Target, anthranilate synthase component 2: MILIIDNYDSFTYNLAQCVGELGHDVLVCRNDEIDVVKIKKLNPEKIIISPGPGKPTESGISLDVISSLAEYIPILGVCLGHQSIGYINGGSIIKVPKIMHGKTSQIYHDREDLFINLPNPFIATRYHSLIIDRANFPTNLAVTAWTDNNIIMACRHKHYKMLRGIQFHPESLWTVCGQQLLKNFLDSD

Starting design, an 88-residue minibinder: QIVESFKELYDKIIKKEGKLEDMSPIEIMDAILLIVVKHANLDREKIVKESVGMDFDEIIDFLFEKAGGDNEELKEYKKEFKKELAKQ

Modelled complex:
């Protein structure tokens, strides 16, 4: 069973549907309806932290999930979830240099892990005002994807290698390889 | 036929008729893409490649041009979708 932590975001439904179409049972819980003790009892195979409004400090249990479970359970943070991974590891979350409310971008990547067998670059939908600051990027994290103007688009923990974040939206039809990226996560540890 | 599909989408977003409350900007853009690709018999991957670097406002202009740029009813829906997305 795949647990999705819903940060009160409309994209969570689309994300859950994508995971279900890949053949996995999905449980969706809001970020204020479950705690780490209950998550441990559920013993999910993997955890996905959804997009959401606001900033990491407003993401309910999402920070506690990352800090408590990243060593033991594969975690994918999407958009706000990705930013929460940056934040809990000591990074700064800042506004994008040029404000944007949606666009398609070319995403360059390291060809590993989530990005195995994906085009390089590939096209993804971005709908965010916040990013992980590259200037103060956590030493415990590696940048695994980026735009041509060096906006960080994905990260992976250097030691807890099951912890990954992506800034873009794999559930969007504009992100053509999004289902394959999710499959790479779901098939990995 | 394409006009009727856009009317149905508009009614869901603006009048909240289908109980599909709070469609996100990405969901709206996905729905518009599906309508245009299906009715204009286009290749989704090719359309996505042609859109690289566009913001949502530019993408709507691009999609509606592909759908039939001189159709007056489509021009009205294009205007309304742009207006709705700008509120977000």
């Amino acid at each position: 069973m795949i647990l999705i932590i819903d940060n009160y975001d409309s994209f969570t439904y689309n994300l859950a549907q994508c995971v279900g179409e890949l053949g996995h049972d999905v449980l969706v819980c809001r970020n204020d309806e479950i705690d780490v003790v209950k998550i441990k009892k559920l013993n999910p195979e993997k955890i996905i932290i959804s997009p959401g409004p606001g900033k990491p400090t407003e993401s309910g249990i999402s920070l506690d999930v990352i800090s408590s479970l990243a060593e033991y359970i594969p975690i994918l943070g999407v958009c706000l979830g990705h930013q929460s991974i940056g934040y809990i590891n000591g990074g700064s979350i800042i506004k994008v240099p040029k404000i944007m409310h949606g666009k398609t971008s070319q995403i360059y990547h390291d060809r590993e892990d989530l990005f195995i067998n994906l085009p390089n670059p590939f096209i993804a939908t971005r709908y965010h005002s916040l990013i992980i600051d590259r200037a103060n990027f956590p030493t415990n994290l590696a940048v695994t994807a980026w735009t041509d103007n060096n906006i960080i688009m994905a990260c992976r923990h250097k030691h807890y290698k099951m912890l990954r974040g992506i800034q873009f939206h794999p559930e969007s039809l504009w992100t053509v390889c999004g289902q394959q990226l999710l499959k790479n996560f779901l098939d990995s540890d | 036929q394409i006009v009727e599909s856009f009317k149905e989408l508009y009614d869901k977003i603006i009048k909240k008729e289908g109980k599909l409350e709070d469609m996100s900007p990405i969901e709206i853009m996905d729905a518009i893409l599906l309508i245009v690709v299906k009715h204009a018999n286009l290749d989704r991957e090719k359309i996505v490649k042609e859109s690289v670097g566009m913001d949502f406002d530019e993408i709507i202009d691009f999609l509606f041009e592909k759908a039939g740029g001189d159709n007056e009813e489509l021009k009205e829906y294009k205007k309304e979708f742009k207006k709705e997305l700008a509120k977000q």

The site comprised the target's strand H101–Q106, its neighbouring I123 and Y127, a loop carrying S172, L173, W174 and V176, and a helix bearing F11 and N14. Binder helix 2 lay across F11, Y127 and the loop, while helices 3 and 4 helped surround W174, and the segment joining them ran along the strand. Below, all mutations are in the binder, and residues numbered above 100 belong to the target. Every structure and effect on binding described here was computed rather than measured.

The first variant combined S51A, V52L and I59Q and was predicted to be advantageous. In the binder's connecting loop, L52 kept valine's contacts with Q106 and I123 and also reached S105. Q59, in helix 4, still lay against W174 but added a hydrogen bond to the G102 backbone, which an isoleucine side chain cannot make. These gains may have outweighed the loss of the bonds from binder S51 to T104 and of two nearby backbone bonds. This became the working design.

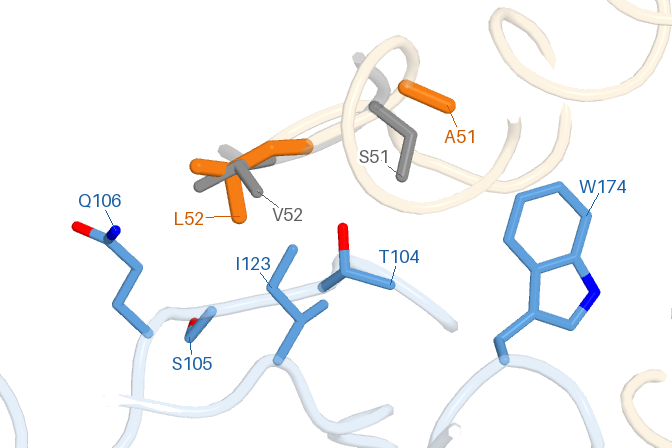
V52L and S51A beside target T104, S105, Q106, I123 and W174, with old side chains gray, new ones orange and target residues blue. These views use one predicted model apiece and draw its polar contacts as dashes; a bond that most other predictions lack is treated as absent in the text.

P25F, G53Q and Q59V together were predicted to be severely damaging. Binder position 25 lost its contact with Y127, position 53 its backbone bonds to T104, and position 59 its bond to G102. Glycine may allow a loop shape that glutamine adopts poorly, although any of the three mutations could have been responsible.

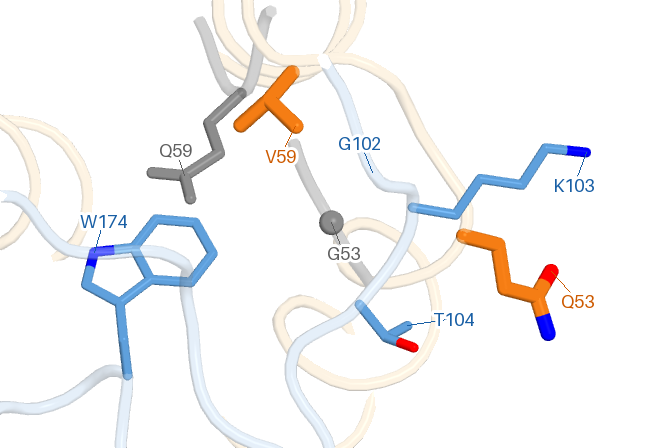
Q59V and G53Q with target G102, K103, T104 and W174.

The variant carrying F6M, K46E and M54K was predicted to be tolerated, with essentially no change. Binder positions 6 and 46 had no stable contact with the target before or after. K54 bonded to T104 through its backbone, and neighbouring residues gained contacts with K103 and H101, without evident benefit. The mutations were not kept.

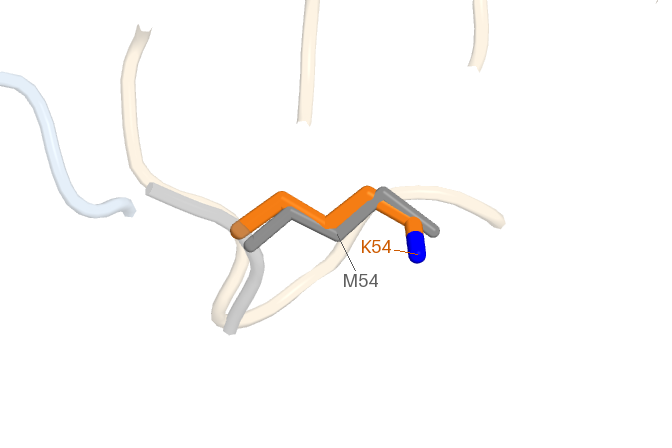
M54K, with no target residue near enough to be drawn.

Next came M29W, F56T and Q59V, a set predicted to be damaging. The large W29 in binder helix 2 reached G102 and K103 as well as W174. However, T56 gave up the phenylalanine's packing against H101, G102 and Y127, V59 lost the bond to G102, and binder G53 let go of T104. Extra bulk apparently did not compensate for a looser hold on the strand.

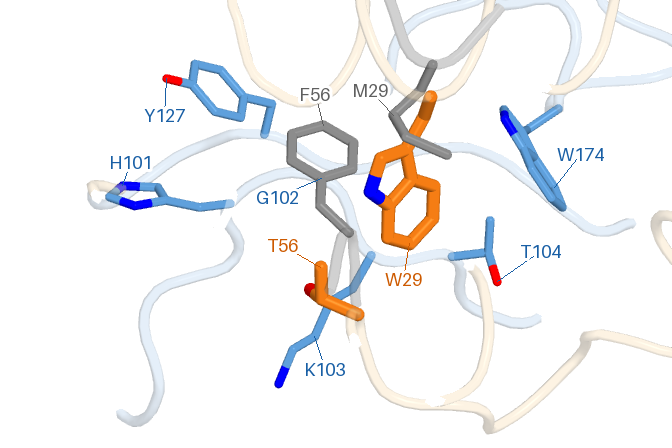
M29W and F56T among target H101–T104, Y127 and W174.

A51L, L52Y and L63P were predicted to be highly damaging as a group. The variant could not be placed reliably on the target, so its contacts were unknown. Binder L63 had rested against W174, and proline there could have disrupted helix 4. The larger residues at 51 and 52 may also have crowded the target strand.

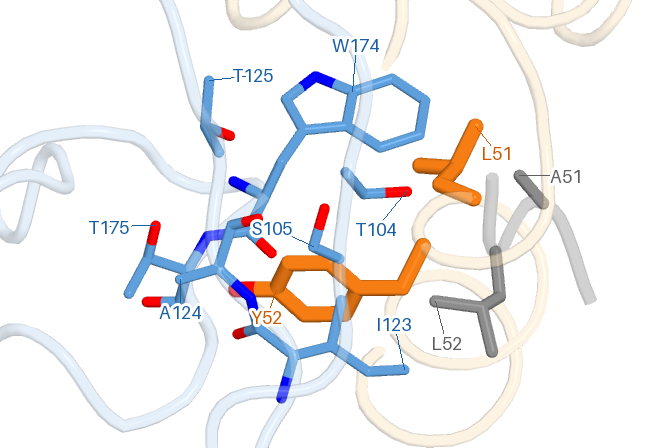
L52Y and A51L laid onto the earlier design's pose, near target T104, S105, I123 and W174.

The prediction for S24R, L33H and L63A was also severely damaging, again without a trustworthy binding position. In the working design, S24 touched target F11, L33 met L173 and W174, and L63 met W174. Making one leucine polar and shortening the other plausibly removed hydrophobic support around the tryptophan.

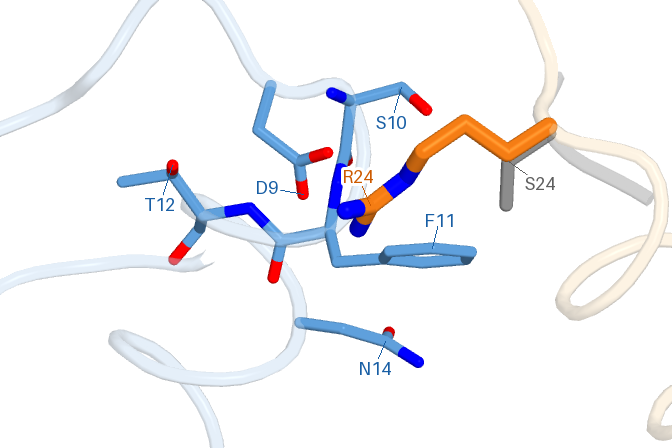
S24R laid onto the earlier design's pose, beside target D9–T12 and N14.

A variant with S5A, V48I and F56S was predicted to be advantageous. I48, in binder helix 3, met the same I123, W174 and V176 as valine, perhaps filling that hydrophobic patch more fully. At the start of helix 4, S56 traded aromatic packing for two hydrogen bonds to the H101 backbone, one from its own backbone and one from its hydroxyl. Binder residues 24–26 also gained contacts with target S10, F11 and E171, while position 5 stayed clear of the interface. The individual contributions could not be separated, and all three mutations entered the working design.

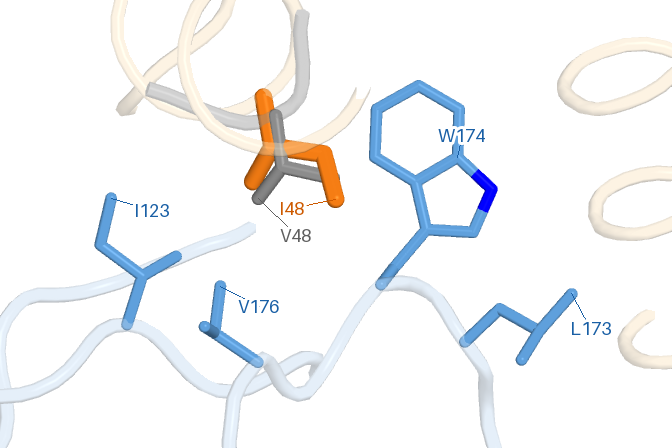
V48I with target I123, L173, W174 and V176.

On this background, I26G, M54K and S56F were predicted to be strongly damaging. Binder I26 had nestled among target F11, Y127, H169, E171 and S172, whereas glycine only grazed the two aromatic rings. F56 regained its packing but lacked the hydroxyl bond, and K54 lost the backbone bond to T104. Since M54K and F56 had been tolerated together earlier, the missing isoleucine was the likeliest main cause.

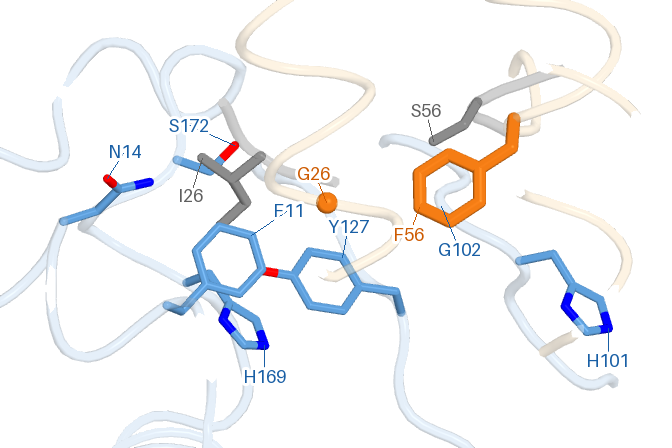
I26G and S56F near target F11, H101, G102, Y127, H169 and S172.

Combining M29A, R44N and S56T was predicted to be very damaging. T56 preserved both bonds to H101, and binder R44 had only brushed L173. A29 still touched W174 but lost its backbone hydrogen bond to it, and the recently gained contacts of binder residues 24–26 disappeared. Methionine's length may have helped seat helix 2.

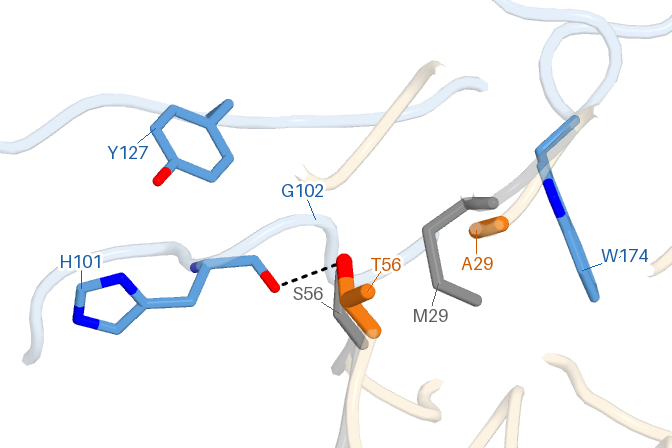
S56T and M29A beside target H101, G102, Y127 and W174.

S24E, I48A and S56D gave a variant predicted to be severely damaging. Binder E24 no longer touched target F11, and A48 retained I123 but fell short of W174 and V176. D56 exchanged the H101 bonds for contact with K103 and a bond to Y127. Leaving the hydrophobic patch underfilled probably contributed, though three parts of the interface changed at once.

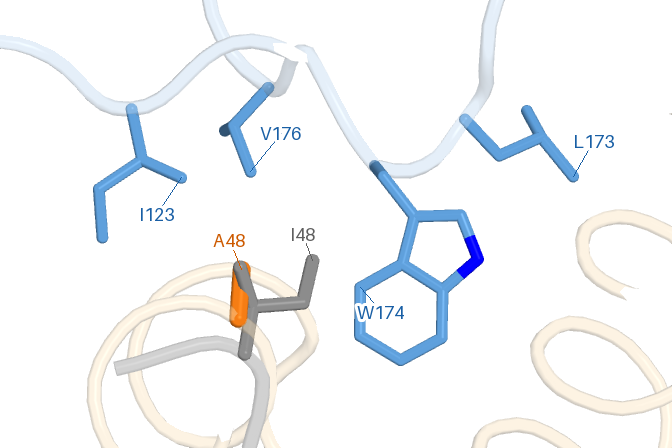
I48A with target I123, L173, W174 and V176.

E27Q, L52V and S56F were predicted to be damaging. Binder Q27 gained a hydrogen bond to target N14, but V52 kept only I123, losing leucine's contacts with T104, S105 and Q106. F56 replaced the H101 bonds with packing. The two reversions to starting residues seemed to cost more along the strand than the new bond returned.

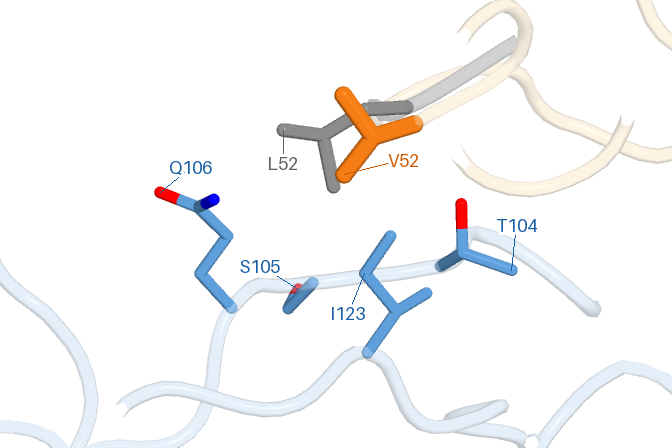
L52V beside target T104, S105, Q106 and I123.

For E27R, L33V and M54Q, the predicted effect was highly damaging. Binder R27 left target N14 to form salt bridges with target D9 and E171, and the whole binder shifted. V33 still touched L173 and W174, but Q54 lost its backbone bond to T104, and binder S24 and P25 came away from target F11. The new charge pairs may have come at the expense of the overall fit.

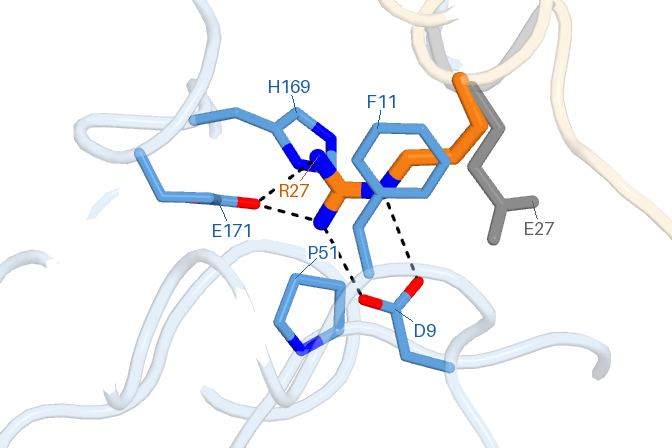
E27R with the old binder laid onto the new pose, near target D9, F11, H169 and E171.

The set S24N, M29V and R44W was predicted to be strongly damaging. Binder N24 bonded to the backbone of target S10, and W44 leaned on L173. Yet V29 lost the backbone bond to W174, and binder A51 and L52 lost their contacts with T104. Valine branches close to the backbone and may have suited this helical position less well than flexible methionine.

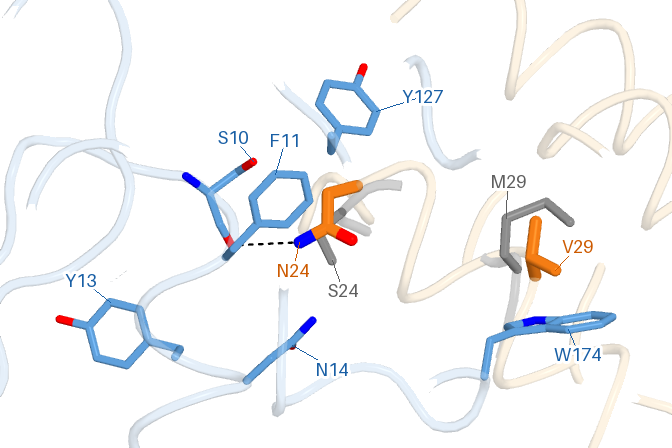
S24N and M29V among target S10, F11, Y13, N14, Y127 and W174.

With M29F, R44E and Q59M, the change was predicted to be severely damaging. Binder F29 kept both interactions with W174, and position 44 remained marginal. M59 still touched W174 but lost the bond to G102, and residues 24–26 shed contacts. The result was consistent with a useful role for glutamine's amide, but the contacts did not fully explain its size.

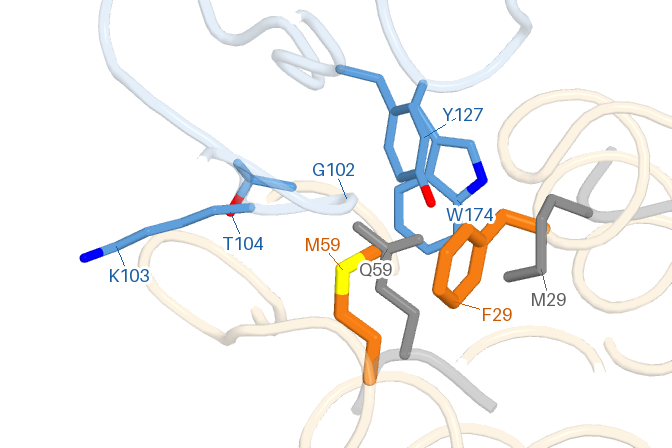
Q59M and M29F with target G102–T104, Y127 and W174.

E27Q, D30E and L33Y, all in helix 2, were predicted to be highly damaging, and no dependable arrangement on the target emerged. Binder D30 had hydrogen-bonded to S172 and the L173 backbone, with L33 against L173 and W174. A longer acid could have overshot those bonds, and tyrosine could have crowded the loop.

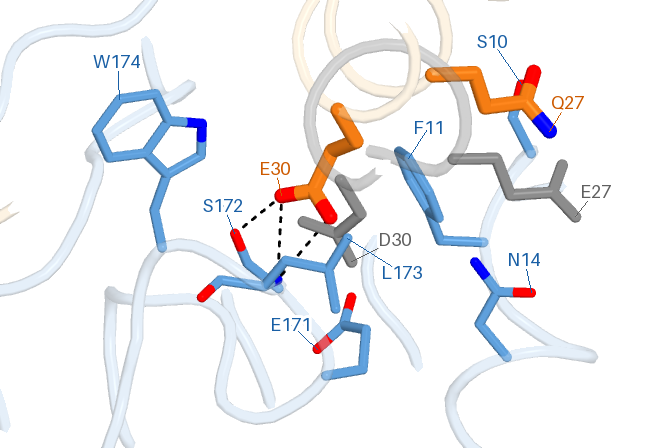
D30E and E27Q near target F11, N14, E171, S172, L173 and W174.

The best design overall was the working design carrying S5A, V48I, S51A, V52L, F56S and I59Q. It was predicted to bind far better than the starting design, with a confidently modelled interface.

Final sequence: QIVEAFKELYDKIIKKEGKLEDMSPIEIMDAILLIVVKHANLDREKIIKEALGMDSDEQIDFLFEKAGGDNEELKEYKKEFKKELAKQ

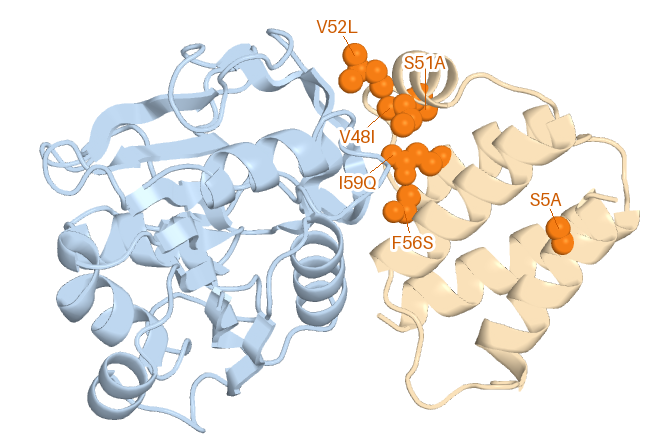
The whole final complex, with the target pale blue, the binder pale orange and side chains that differ from the start as orange spheres.

The predictions favored a binder that surrounded W174 with mostly hydrophobic side chains while hydrogen-bonding to the target strand, although each preference was inferred from grouped mutations. In helix 2, that meant a substantial aliphatic residue at 26, methionine at 29, a short acid at 30 and leucine at 33, supported by I48 and L63 from the other helices. Along the strand, they favored a small residue at 51, leucine at 52, glycine at 53, a small hydroxyl side chain at 56 for H101, and glutamine at 59 for both G102 and W174. They argued against shortening the hydrophobic anchors, placing proline inside helix 4, and adding aromatic bulk or salt bridges at the expense of existing backbone hydrogen bonds.